Redesigning a minibinder against a nucleoplasmin-like domain

The target was a nucleoplasmin-like domain-containing protein from Nyssaceae.

Target sequence: MVFWGMEVQPGELSVCPMIRRGAKIYITQATLGDGPTEEKCILLCAGGRLRTPPIFLCSLPAGRKDSCPLNLEIDDEVIFSVAGERSIHISGFVRE

Starting binder sequence: NNPEEAGLNPLERTDLRMEMTRSSIRLLKEQIAIHKGFRKEVAKTGDVSGEEIRIRDEVARAARKALKKNKARFRRLRRRFRRLQ

Every structure and every effect on binding described here was predicted by computer, and none was measured.

Round 1. E30D/Q31K changed neighbouring positions on the binder's first helix. Glu30 had formed a salt bridge with target Arg51, while Gln31 only grazed the target around Ala46, Pro54 and Ile79. The variant came out far behind in the prediction, so the starting design remained the baseline. It could not be placed reliably on the target. A shorter acid and an added positive charge may both be awkward near Arg51, but their effects could not be separated.

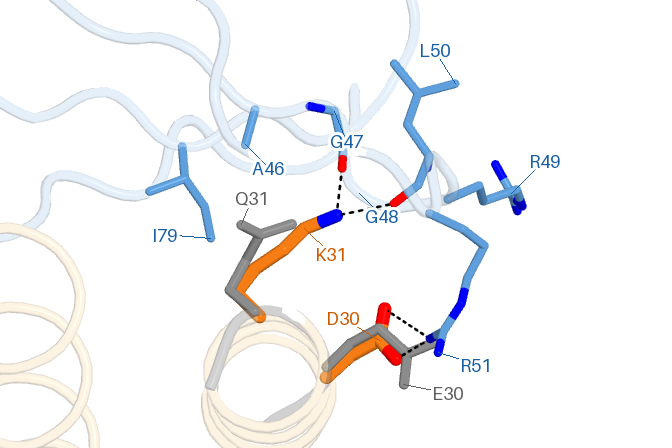
E30D/Q31K is shown with old side chains in gray, new ones in orange and target residues, including Ala46, Arg51 and Ile79, in blue. Dashes in these pictures mark polar contacts in a single prediction; the text follows the consensus of the predictions, so the two can differ.

Round 2. R56M/K65N removed positive charges from the binder's second helix. Arg56 had hydrogen-bonded to the backbone of target Pro54 and rested against Phe56, whereas Lys65 just brushed target Gly11. The pair underperformed in silico and was dropped. Met56 lay against Pro54 and Phe56 without the hydrogen bond, and binder Glu58 lost its bond to the backbone of target Gly84. These polar losses may have outweighed new packing between binder Phe38 and target Pro53.

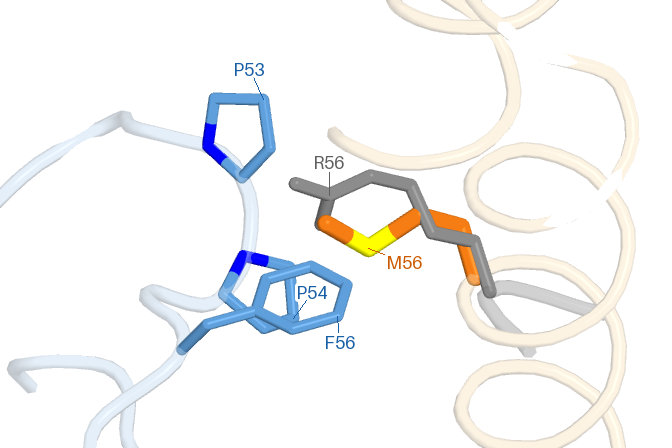
R56M is shown beside target Pro53, Pro54 and Phe56.

Round 3. A62L enlarged a second-helix residue that sat against Glu12 and Leu13 in a target loop. The mutation was predicted to be helpful and entered the baseline. Leu62 kept those contacts and also reached Gly11, probably covering the loop more fully than a methyl group could. Elsewhere, binder Gln31 settled against target Ala46, and binder Phe38 and Arg56 against target Pro53. Binder Glu58 let go of target Ala83 and Gly84, and binder Val59 of target Leu44, so those contacts appeared dispensable.

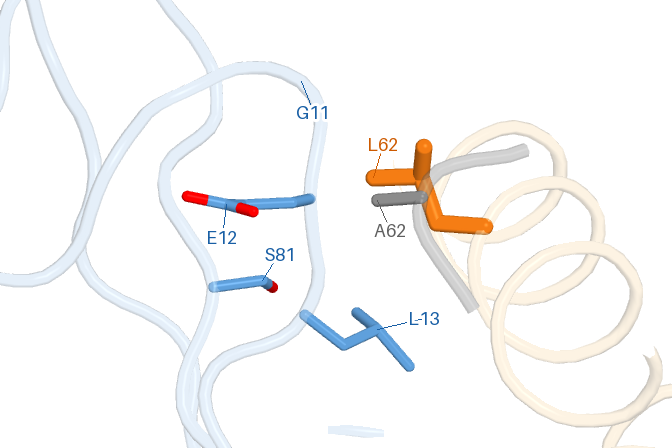
A62L is shown with target Gly11, Glu12, Leu13 and Ser81.

Round 4. L28M/L62V altered both binder helices. Leu28 had made only glancing contact with target Leu13 and Ile79, while Leu62 covered the target loop from Gly11 to Leu13. The predicted effect was negative, and the baseline stood. Val62 touched the same loop residues and Met28 remained peripheral, but among other shifts, binder Ser24 lost its hydrogen bond to target Glu77. Valine branches at its beta carbon and suits helices less well than leucine, which may have contributed.

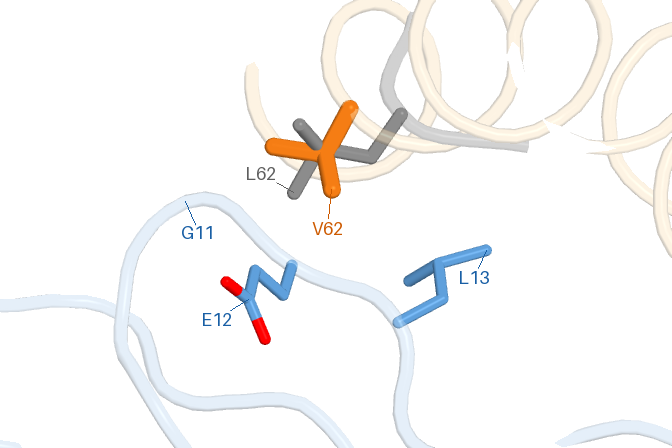
L62V is shown against target Gly11, Glu12 and Leu13.

Round 5. E4L/S24A replaced polar binder residues with nonpolar ones. Glu4, in the N-terminal loop, had leaned on target Arg20 and formed a salt bridge with it, and first-helix Ser24 had hydrogen-bonded to target Glu77. This variant underperformed badly in silico and was discarded. Leu4 still lay against Arg20 but could not pair with its charge, and Ala24 hardly reached Glu77. Either lost polar interaction could have been responsible.

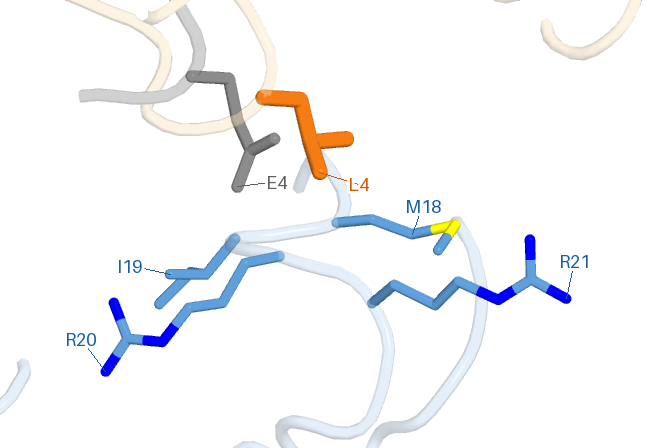
E4L is shown near target Met18, Ile19, Arg20 and Arg21.

Round 6. E4Q neutralized the binder loop residue that paired with target Arg20. It was predicted to be harmless, though it offered no gain and was not kept. Gln4 gave up the salt bridge and merely skimmed target Met18 and Ile19. That bridge therefore seemed to matter little, suggesting that the previous round's penalty came from losing the hydroxyl at position 24 or from leucine itself at position 4.

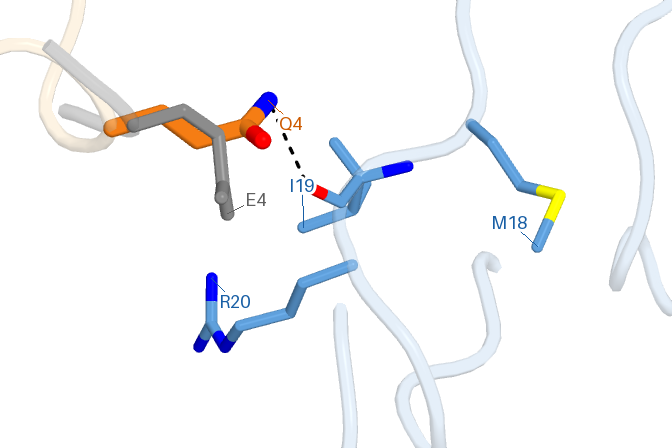
E4Q is shown alongside target Met18, Ile19 and Arg20.

Round 7. I34Y/I55E replaced an isoleucine on each binder helix. Ile34 had packed against target Arg51, Thr52 and Pro53, and Ile55 against target Leu44, Phe56 and Ala83. The predicted effect was strongly negative, and neither mutation was retained. No dependable model of the complex emerged. Burying a carboxylate on a hydrophobic patch is a plausible cause, although the bulky tyrosine may also have fitted poorly.

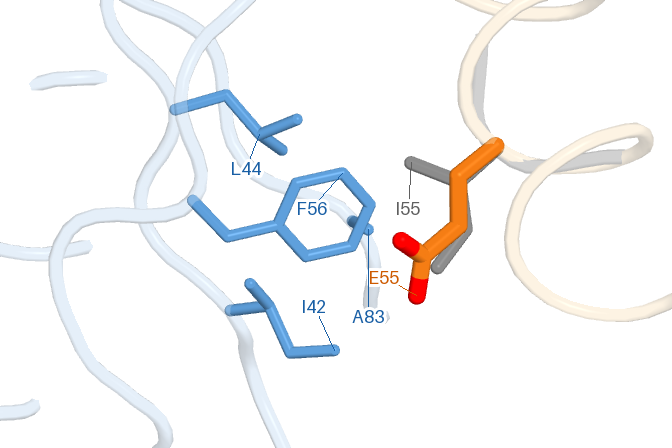
I55E is shown laid onto the earlier design's pose, with target Ile42, Leu44, Phe56 and Ala83.

Round 8. L62I exchanged the binder leucine lying over target Gly11, Glu12 and Leu13 for its isomer. The variant fell far behind in the prediction, so leucine stayed. Ile62 touched the same residues, but binder Glu30 lost its salt bridge to target Arg51, and binder Val59 parted from target Pro54. As with valine, branching close to the backbone may have disturbed how the helix sat, with consequences well beyond the mutated site.

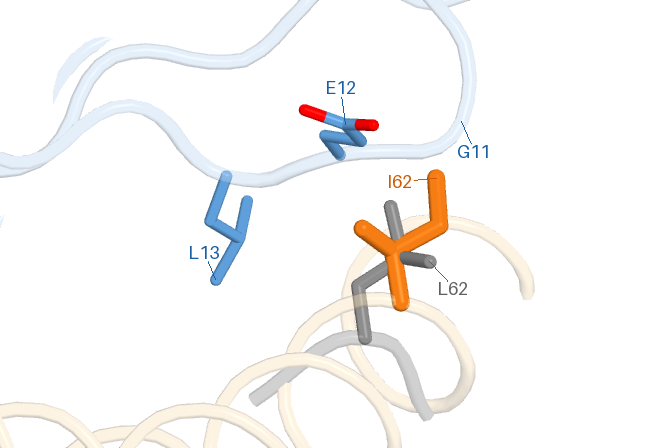
L62I is shown next to target Gly11, Glu12 and Leu13.

Round 9. S23R/S24T changed adjacent serines on the binder's first helix, both of which had hydrogen-bonded to target Glu77. The pair outperformed the baseline in silico and was carried forward. Arg23 traded its bond for packing against target Met18, while Thr24 kept its bond and added contact with target Val15. Threonine offers a methyl group as well as a hydroxyl, which plausibly suited this mixed surface, but neither mutation was tested alone.

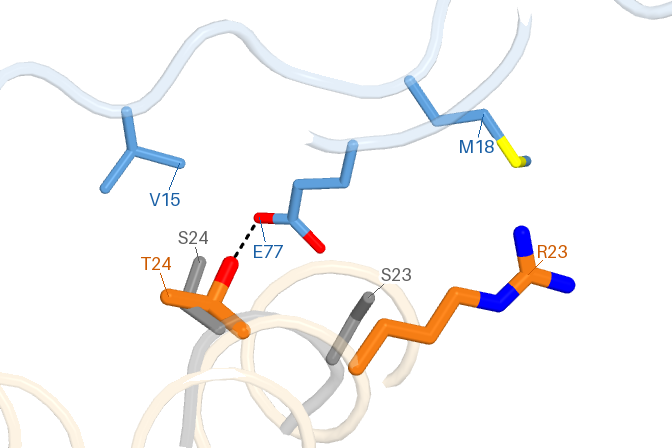
S23R/S24T is shown with target Val15, Met18 and Glu77.

Round 10. R56L/L62K moved a positive charge along the binder's second helix. Arg56 had contacted target Pro53, Pro54 and Phe56 and bonded to the Pro54 backbone, and Leu62 had covered target Gly11 to Leu13. The variant came out level in the prediction and was not adopted. Leu56 retained only packing against Pro54 and Phe56. Lys62 still covered the loop and added hydrogen bonds to target Ser81 and the backbones of Pro10 and Val82, so a gain at one site may have offset a loss at the other.

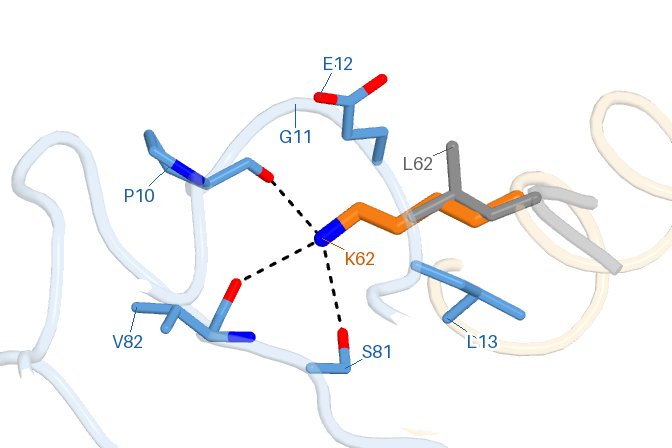
L62K is shown among target Pro10 to Leu13, Ser81 and Val82.

Round 11. R23S/V59F restored serine on the binder's first helix and put an aromatic ring on the second. Arg23 had rested on target Met18, and Val59 on target Pro54. The variant came out ahead in the prediction and became the baseline. Ser23 regained its bond to target Glu77, Phe59 spanned target Leu13, Ala46, Pro54, Ile79 and Ser81, and binder Glu51 formed a salt bridge with target Lys40. The ring probably filled a largely hydrophobic space that valine could not, although the restored serine may have shared the credit.

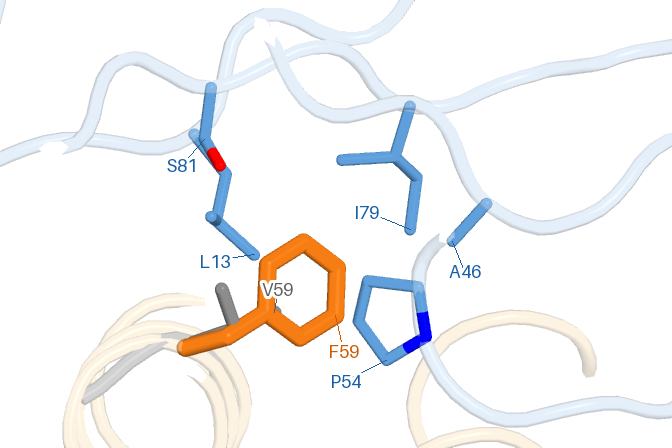
V59F is shown amid target Leu13, Ala46, Pro54, Ile79 and Ser81.

Round 12. E4D/E52L shortened one binder glutamate and made another hydrophobic. Glu4 had touched target Arg20 and bonded to its backbone, while second-helix Glu52 lay against target Phe56. The predicted effect was neutral, leaving the baseline unchanged. Asp4 stayed against Arg20 without the bond, and Leu52 still met Phe56, though binder Arg56 no longer did. Neither position seemed to depend on glutamate specifically.

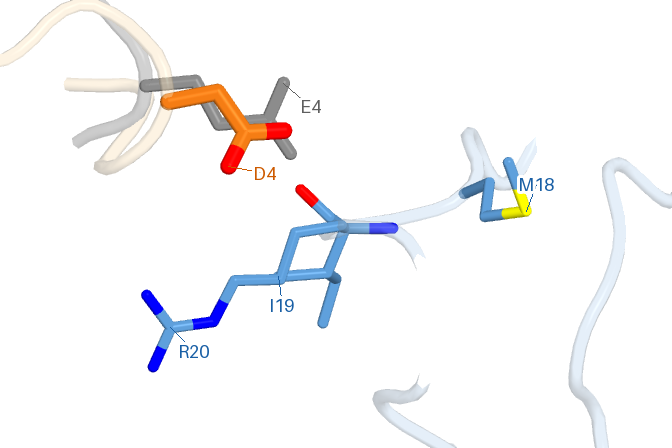
E4D is shown beside target Met18, Ile19 and Arg20.

Round 13. E52D/A63W modified the binder's second helix, where Glu52 contacted target Phe56 and Ala63 scarcely reached target Leu13. The pair was predicted to be very harmful and was set aside. The binder's placement became too uncertain for contacts to be read. Tryptophan may have been too large for a site one helical turn from binder Phe59, though aspartate, a poor helix former, could also have contributed.

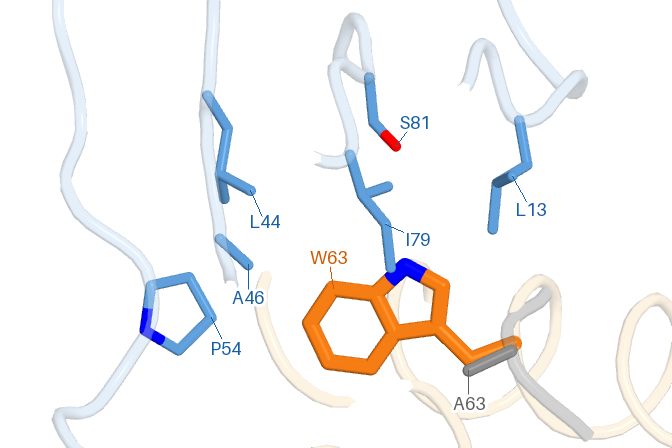
A63W is shown with target residues including Leu13, Leu44, Pro54 and Ile79.

Round 14. F59V/L62Y shifted aromatic bulk along the binder's second helix. Phe59 had occupied the space among target Leu13, Ala46, Pro54, Ile79 and Ser81, and Leu62 had lain over target Gly11 to Leu13. In silico the variant underperformed by a wide margin, and the baseline held. Val59 made only faint contacts, binder Phe38 and Arg56 lost packing around target Pro53, and Tyr62 reached nothing new. A ring at position 62 apparently could not replace one at 59.

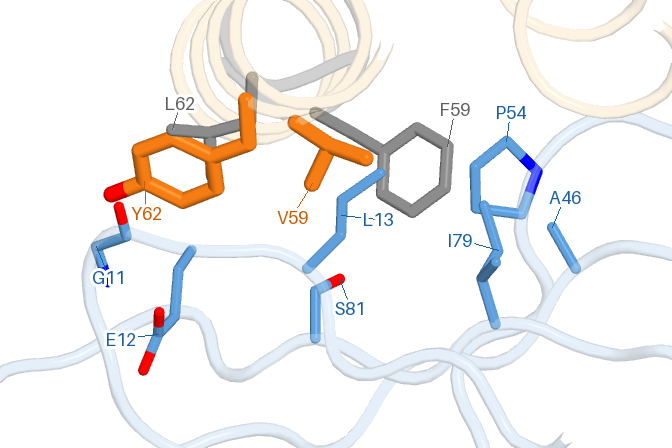
F59V/L62Y is shown with target Gly11 to Leu13, Ala46, Pro54, Ile79 and Ser81.

Round 15. E4L/F59V replaced binder Glu4, which bonded to the backbone of target Arg20, and binder Phe59, which reached from target Leu13 to Pro54. The variant came out behind in the prediction and was not kept. Leu4 touched Arg20 without the bond, and Val59 held on to Pro54 alone. Since position 4 had tolerated other substitutions, the missing ring was the likelier cause, although E4L was never tested by itself.

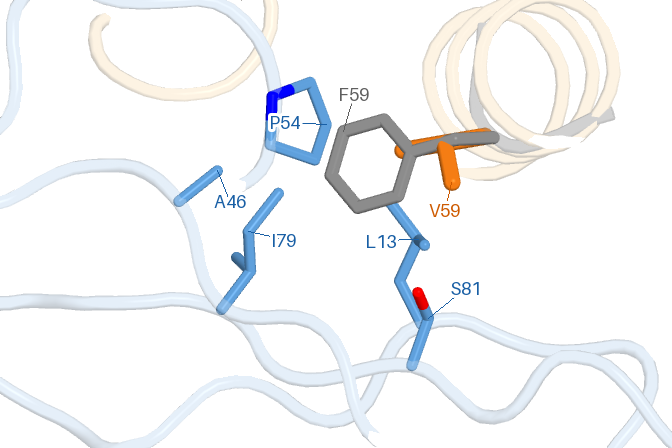
F59V is shown among target Leu13, Ala46, Pro54, Ile79 and Ser81.

Round 16. E51K/L62I changed two residues on the binder's second helix. Glu51 had formed a salt bridge with target Lys40, and Leu62 had covered target Gly11 to Leu13. The combination was predicted to be harmful and was dropped. Lys51 now placed a positive charge near Lys40, Ile62 kept the loop contacts, and binder packing against target Val15 and Pro53 thinned. Repulsion may have played a part, but L62I had already been costly alone, so the charge reversal could not be blamed with confidence.

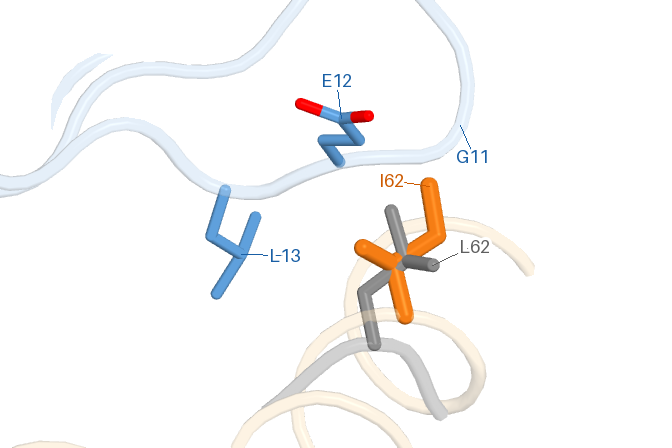
L62I is shown facing target Gly11, Glu12 and Leu13.

Round 17. I55L/L62K altered binder Ile55, which sat on target Leu44, Phe56 and Ala83, and binder Leu62, over target Gly11 to Leu13. The variant roughly matched the baseline in silico and did not replace it. Leu55 packed against target Ile42 and Phe56. Lys62 again bonded to target Ser81 and the Pro10 and Val82 backbones, and binder Lys69 gained a salt bridge to target Glu12. Lysine's unbranched chain and polar tip seemed a workable alternative to leucine on this loop.

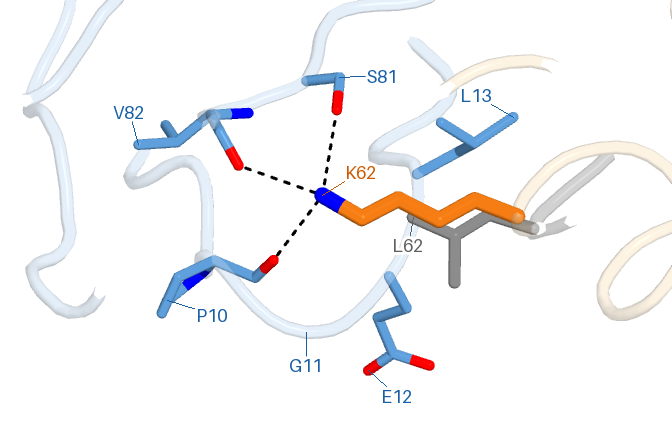
L62K is shown near target Pro10 to Leu13, Ser81 and Val82.

Round 18. Q31L/A63L introduced a leucine on each binder helix. Gln31 had rested against target Ala46, while Ala63 only brushed target Leu13. The prediction showed no appreciable change, and the baseline was retained. Leu31 kept the Ala46 contact and Leu63 packed against Leu13, but binder Thr24 withdrew from target Val15, and binder Phe38 and Arg56 from target Pro53. The added bulk appeared to redistribute packing without improving it.

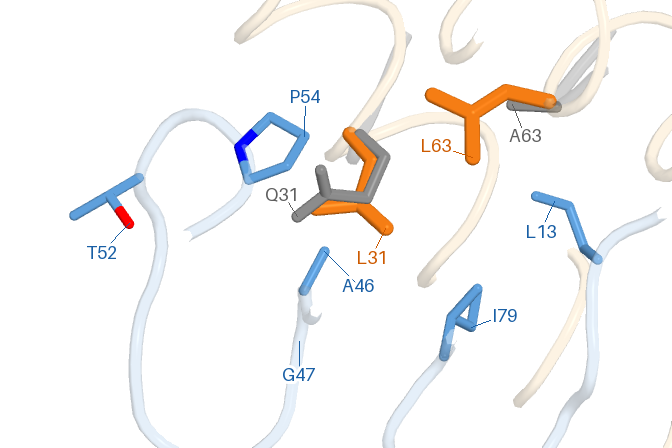
Q31L/A63L is shown with target residues including Leu13, Ala46, Pro54 and Ile79.

The best design overall was the baseline from round 11. It carried S24T/V59F/A62L, had a confidently modelled interface and far outperformed the starting binder in silico.

Final binder sequence: NNPEEAGLNPLERTDLRMEMTRSTIRLLKEQIAIHKGFRKEVAKTGDVSGEEIRIRDEFARLARKALKKNKARFRRLRRRFRRLQ

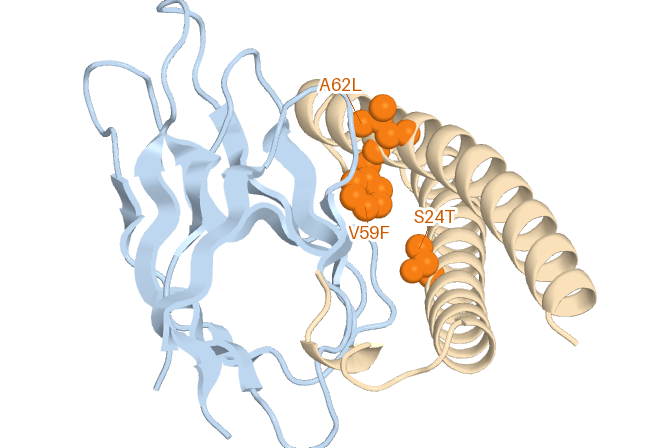
The whole final complex is shown with the target in pale blue, the binder in pale orange and the side chains that differ from the start as orange spheres.

Against this target, the predictions favored a hydrophobic face on the binder's second helix. That meant phenylalanine at position 59, reaching target Leu13, Ala46, Pro54 and Ile79, and an aliphatic residue at 55 against target Phe56. At position 62, over the target's Gly11 to Leu13 loop, they favored leucine, the only improvement shown by a single mutation, with lysine tolerated in paired changes.

Around that core, they favored small hydroxyl-bearing residues at binder positions 23 and 24, facing target Glu77, with better evidence for 24. The best design also kept binder Leu27 on target Ile79, binder Ile34 and Phe38 on target Pro53, and binder Arg56 bonded to the backbone of target Pro54. Its acids at 30 and 51 paired with target Arg51 and Lys40. None of these was tested in isolation, and binder positions 4 and 52 appeared more permissive.

The predictions argued against beta-branched residues at binder position 62 and against shrinking 59. With less certainty, because the mutations came in pairs, they also disfavored a charge at 55, tryptophan at 63, loss of the hydroxyl at 24, and a shortened acid at 30 beside a lysine at 31.